Mutating a minibinder against a Lactococcus DUF1642 domain-containing protein

Target, the DUF1642 protein or a domain of it: MTKFEEEFNYLIELSGKVLTGKIEAEEFETHRAIFLNKYGKKQQPEIPEVPQFVAEWYEENKGSLDYMIFETCRNLTDESTDEFENWFGYDNNKAITTLVNMKNGYTVKEKRFYLKHKLTGQFLAKRNQKIEHQKYFFWTGENPLTHSIGTAWELKFTQKEIDSMGADSYEQIDVGDD

Starting binder, 78 residues: MFKRKHPERIDLLYIFKDFKNISDEKFVEVLEGISQLIELFKDYMKKKGFKPLKSRIYIKEENGEEELIIELKFKKIN

The site was mostly helical. The binder's helix lay along the target's hydrophobic Phe4, Phe8, Leu19, Phe28, Phe35, Phe70 and Ile96, with its three strands adding contacts alongside. Charged target residues dotted the area, including Glu5, Glu29, Arg32, Asp78, Asp91 and Lys94. All structures and effects on binding here were computed, and none was measured. Each round mutated the best design so far, called the parent; mutations are always in the binder.

Round 1. Gly33→Lys was predicted to strengthen binding. This helix glycine had only grazed the target's Phe28 and Arg32. Lysine rested against both, formed a salt bridge with the target's Glu29 and gained a backbone hydrogen bond to Arg32. A long side chain with a positive tip probably suited this mix of aromatic and acidic surface. The mutant became the parent.

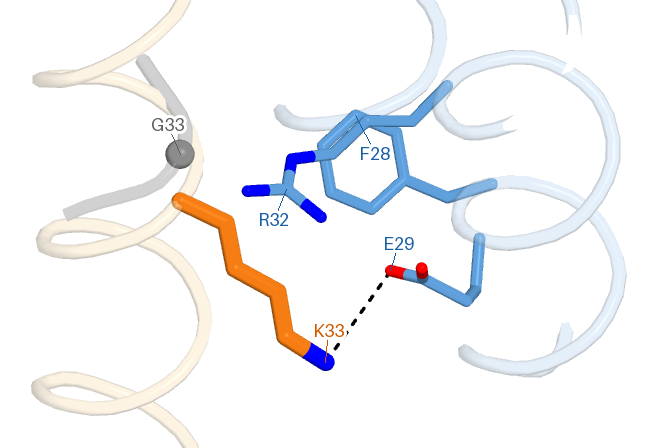
Gly33→Lys by the target's Phe28, Glu29 and Arg32, with the old side chain gray, the new one orange and target residues blue. Each close-up shows one of several predicted models, with close polar atoms joined by dashes; the text goes by what most predictions agree on, which may be fewer bonds.

Round 2. Arg56→Glu + Leu68→Ala was expected to be a much weaker binder. On strand 2, Arg56 had paired with the target's Asp78, whereas glutamate found no steady partner. On strand 3, position 68 traded a faint touch on the target's Leu19 for contact with Gly16. The pose shifted. Putting an acid near Asp78 was a plausible cause, but neither mutation was tried alone.

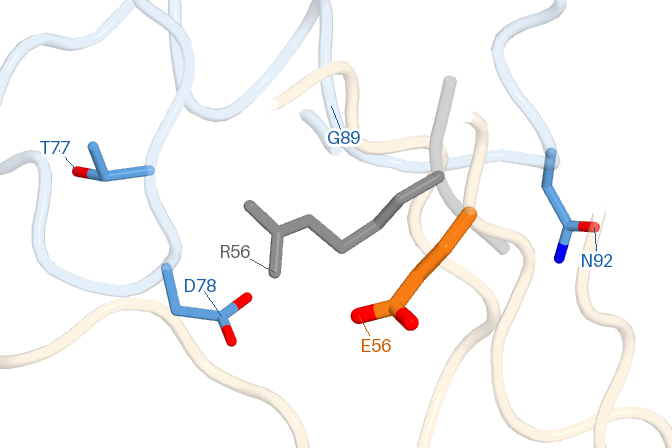
Arg56→Glu with the target's Thr77, Asp78, Gly89 and Asn92.

Round 3. Phe19→Leu + Gln36→Glu left predicted affinity about the same. The binder's loop residue 19 moved from the target's Thr20 and Phe70 to its Leu19. In the helix, position 36 turned a hydrogen bond with the target's Arg32 into a salt bridge. The parent stayed.

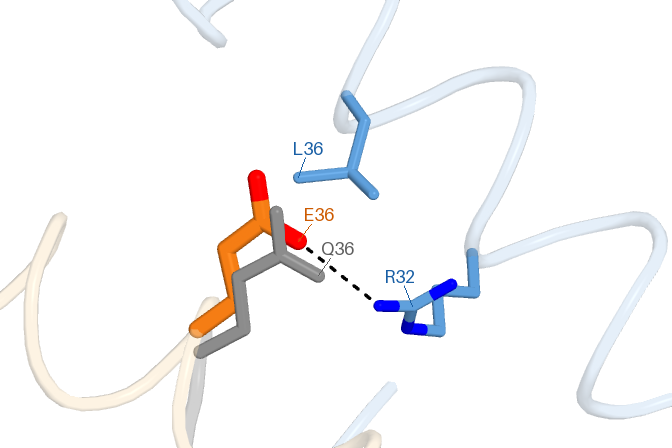
Gln36→Glu beside the target's Arg32 and Leu36.

Round 4. With Phe19→Leu alone, predicted binding was essentially unchanged. Leucine again met the target's Leu19 in place of Thr20 and Phe70, apparently an even exchange of nonpolar contacts. It was not kept.

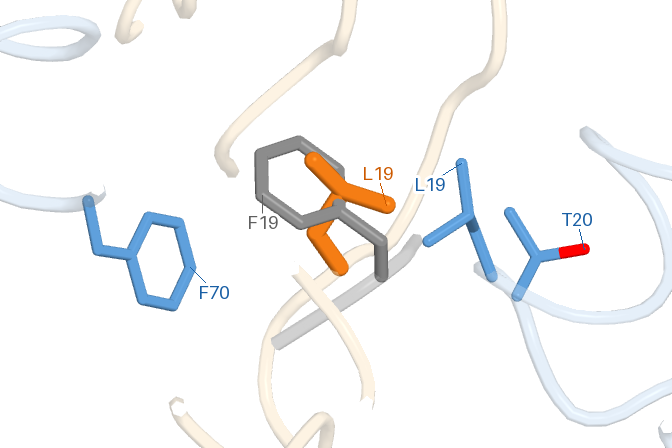
Phe19→Leu near the target's Leu19, Thr20 and Phe70.

Round 5. Ile59→Tyr made the design less likely to bind, by the model. Isoleucine on strand 2 had nestled against the target's Phe70, Cys73 and Arg74, with a backbone-to-backbone hydrogen bond to Cys73. Tyrosine touched the same residues but lost that bond, and the binder's Ile22 came off Phe70. The bulky ring may have held the backbones apart.

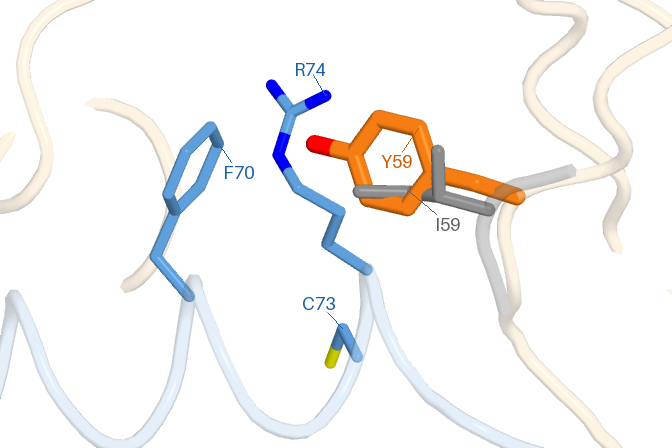
Ile59→Tyr against the target's Phe70, Cys73 and Arg74.

Round 6. Met1→Gln had no clear effect on predicted affinity. The terminal methionine had touched the target's Asn9, and glutamine made no lasting contact, so that interaction seemed dispensable.

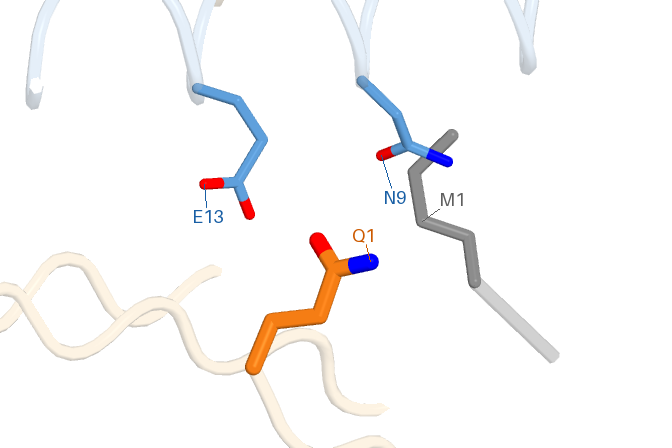
Met1→Gln near the target's Asn9 and Glu13, with the old binder laid onto the new pose.

Round 7. Glu39→Ser + Leu40→Ile was expected to bind about as well as the parent. Serine removed a negative charge near the target's Asp91, but gave up a hydrogen bond to Asn93 and most contact with Lys94. Its neighbor in the helix, position 40, moved from the target's Gly40 to Phe4 and Phe35. The pose shifted, and gains and losses may have canceled.

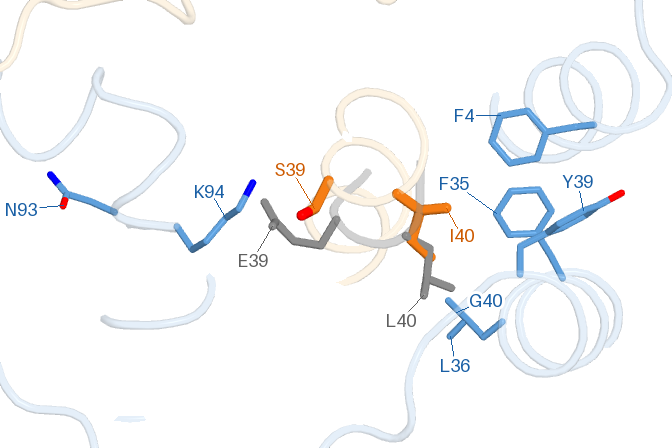
Glu39→Ser + Leu40→Ile with the target's Phe4, Phe35, Gly40, Asn93 and Lys94.

Round 8. For Ser35→Gln + Leu72→Ile, the model saw little change in binding. The helix serine had hydrogen-bonded to the backbone of the target's Asn93. Glutamine instead reached Lys94, bonding to Thr97 and to the backbone of Ile96 and Thr97. On strand 3, position 72 still touched the target's Phe8. The new bonds brought no net gain, and the parent stayed.

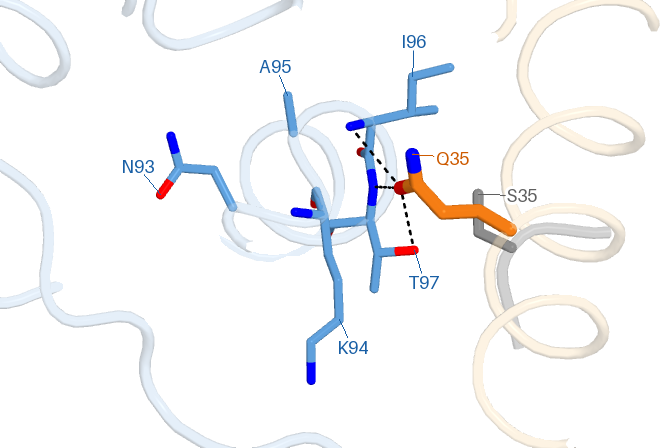
Ser35→Gln along the target's Asn93 to Thr97.

Round 9. Tyr14→Trp was predicted to neither strengthen nor weaken binding. On strand 1, tryptophan preserved tyrosine's hydrogen bond to the target's Asn9 and its contact with Ile12, and added Phe8. Either polar aromatic seemed able to do the job.

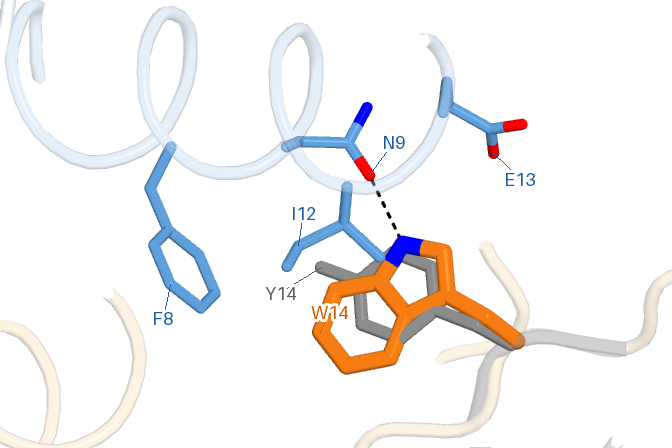
Tyr14→Trp by the target's Phe8, Asn9, Ile12 and Glu13.

Round 10. With Tyr14→Glu + Ile57→Asp, predicted affinity decreased sharply. Tyr14 had held the target's Asn9 and Ile12, while Ile57 on strand 2 had touched Asn93 and made a backbone hydrogen bond to Asn92. Neither acid kept a stable contact, and the pose moved. Charges replacing largely nonpolar strand residues could have disturbed the fold as well as the interface.

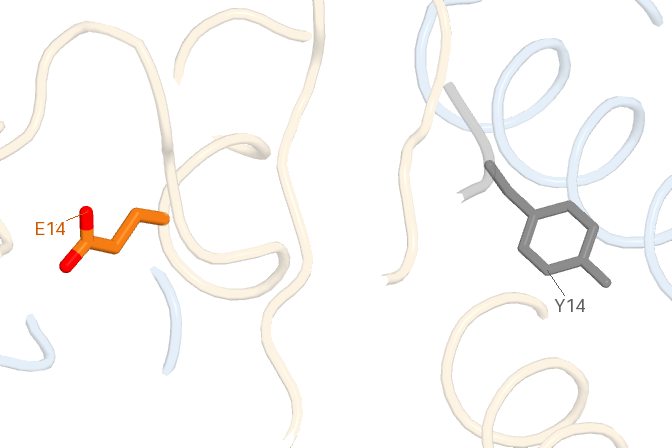
Tyr14→Glu, with the old binder laid onto the new pose and no target residue close enough to draw.

Round 11. Tyr44→Ile + Ile59→Thr was predicted to weaken binding greatly. Lacking a hydroxyl, isoleucine lost the helix tyrosine's hydrogen bonds to the target's Thr2 and Glu5, though it touched Phe4 and Tyr39. Thr59 retained the backbone bond to the target's Cys73 but no longer packed against Phe70 or Cys73. Either loss could have mattered.

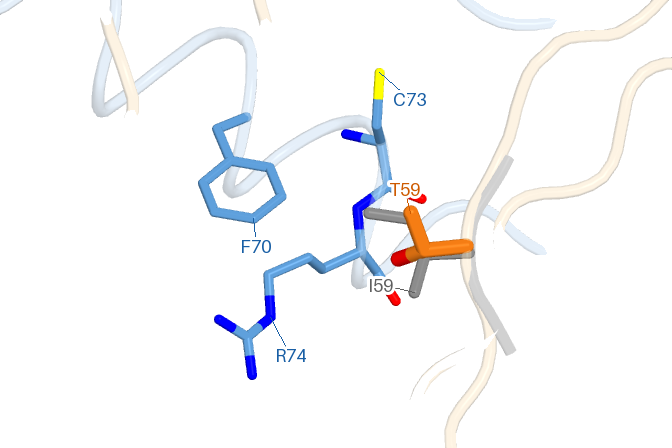
Ile59→Thr with the target's Phe70, Cys73 and Arg74.

Round 12. Gln36→Glu on its own was about as likely to bind as the parent, by the model. The salt bridge to the target's Arg32 formed again, while the binder's Ile22 lost contact with Phe70. As in round 3, the charge pair seemed worth no more than the neutral hydrogen bond.

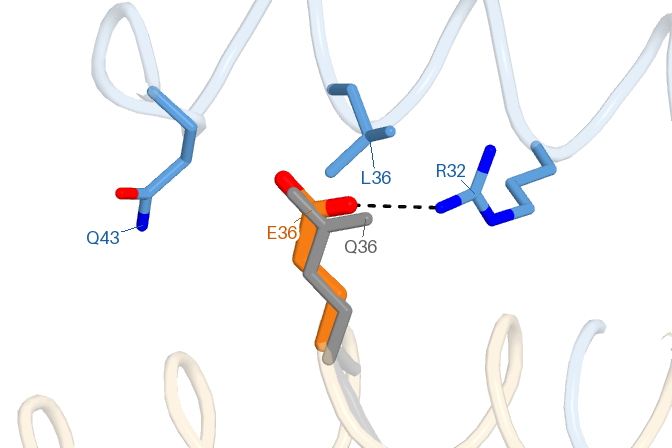
Gln36→Glu near the target's Arg32, Leu36 and Gln43.

Round 13. Ile57→Gln left predicted binding roughly where it was. Glutamine let go of the target's Asn93 but kept the backbone hydrogen bond to Asn92. Position 57 therefore did not appear to need a hydrophobic side chain, although this said little about aspartate.

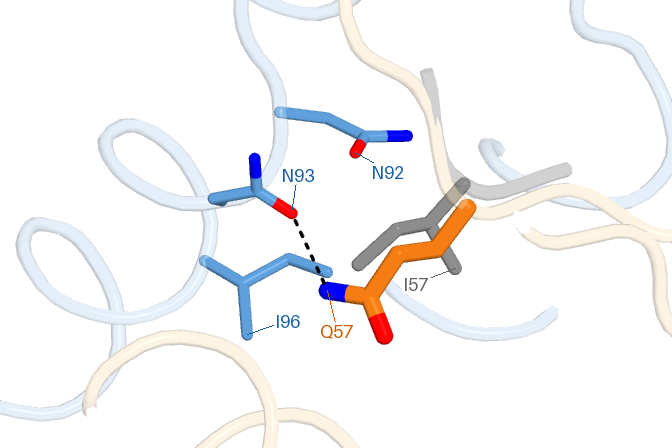
Ile57→Gln by the target's Asn92, Asn93 and Ile96.

Round 14. Leu31→Asp + Lys33→Asp was expected to be a far weaker binder. The model could not place it reliably, so its contacts were unknown. In the parent, Leu31 had lain against the target's Ile96 and Lys33 had paired with Glu29. Acids probably suited neither the hydrophobic spot nor the negative one.

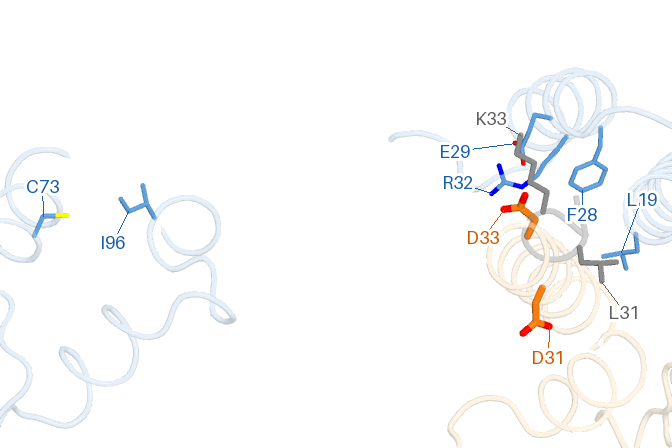
Leu31→Asp + Lys33→Asp with the target's Phe28, Glu29, Arg32 and Ile96.

Round 15. Ser35→Lys + Ile38→Tyr decreased predicted affinity by a large margin. Both original helix residues had touched the target's Asn93. Lysine instead formed a salt bridge with Asp91, and tyrosine merely brushed Phe8. The pose shifted, and the binder's Tyr14 and Phe16 came away from the target's Ile12. The new ion pair apparently could not make up for the rearrangement.

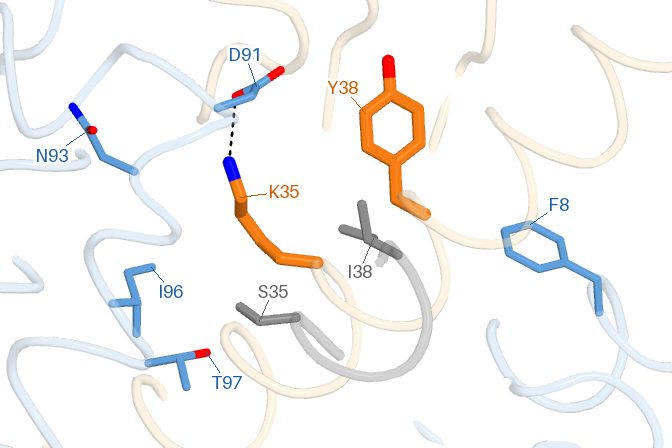
Ser35→Lys + Ile38→Tyr among the target's Phe8, Asp91, Asn93, Ile96 and Thr97.

Round 16. Phe19→Leu + Ser35→Glu increased predicted affinity. The binder's Leu19 behaved as before. Glu35 left the target's Asn93 to lie against Lys94 and Ile96, hydrogen-bonding to Thr97 and to the backbone of Ile96 and Thr97. Since Phe19→Leu alone had been neutral, glutamate was the likelier cause. Gln35 had made similar bonds without a gain in round 8, so the charge may have mattered, perhaps by making a better acceptor for backbone NH groups. Both mutations entered the new parent.

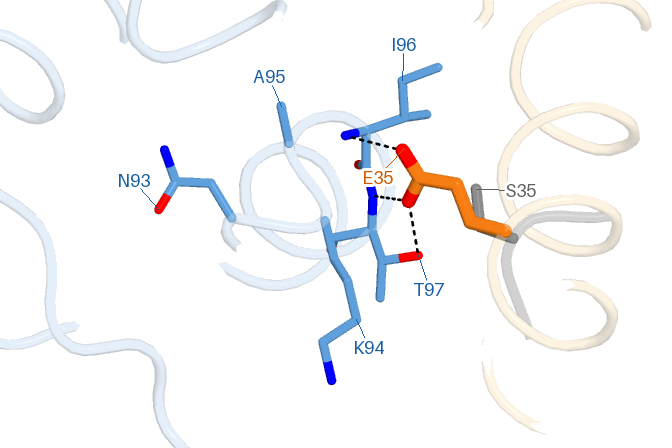
Ser35→Glu beside the target's Asn93, Lys94, Ile96 and Thr97.

Round 17. Leu72→Val made no appreciable difference to predicted binding. The shorter side chain lost touch with the target's Phe8, suggesting that this strand contact contributed little. The parent was retained.

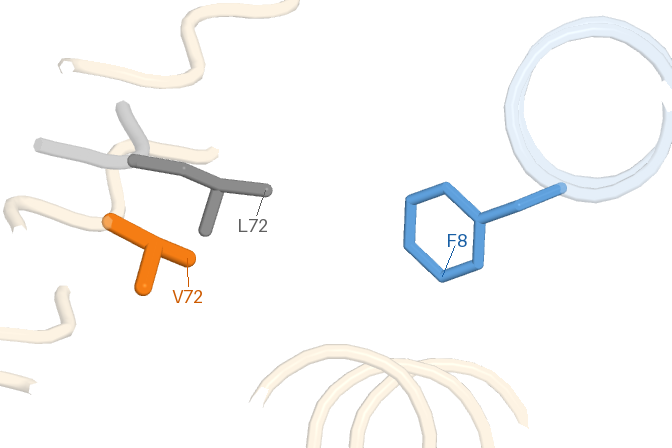
Leu72→Val near the target's Phe8.

The best design came from round 16 and carried Phe19→Leu + Gly33→Lys + Ser35→Glu. It had a confidently modelled interface and was expected to be a much stronger binder than the start.

Final binder: MFKRKHPERIDLLYIFKDLKNISDEKFVEVLEKIEQLIELFKDYMKKKGFKPLKSRIYIKEENGEEELIIELKFKKIN

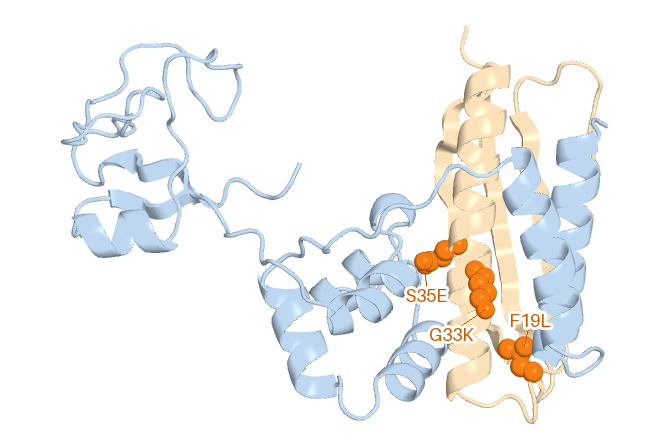
The final complex, with the target pale blue, the binder pale orange and side chains that differ from the start as orange spheres.

For this target, the predictions favored a helix with a hydrophobic face and well-placed charges. In the final model, the binder's Phe27, Val30, Leu31, Leu37 and Phe41 covered the target's nonpolar surface, though only Leu31 was mutated. The best evidence supported lysine at binder position 33, by the target's Phe28 and Glu29, followed by glutamate at 35, by its Ile96 and Thr97. Isoleucine was preferred to tyrosine at 59, where the backbone met the target's Cys73.

Paired mutations argued more tentatively for keeping a polar aromatic at binder position 14, tyrosine at 44 and a positive charge at 56. Positions 1, 19, 36, 57 and 72 tolerated some substitution, and extra contacts alone did not ensure a gain. The predictions disfavored combinations that put acids on hydrophobic contacts or beside the target's Glu29 and Asp78, as well as Lys35 together with Tyr38.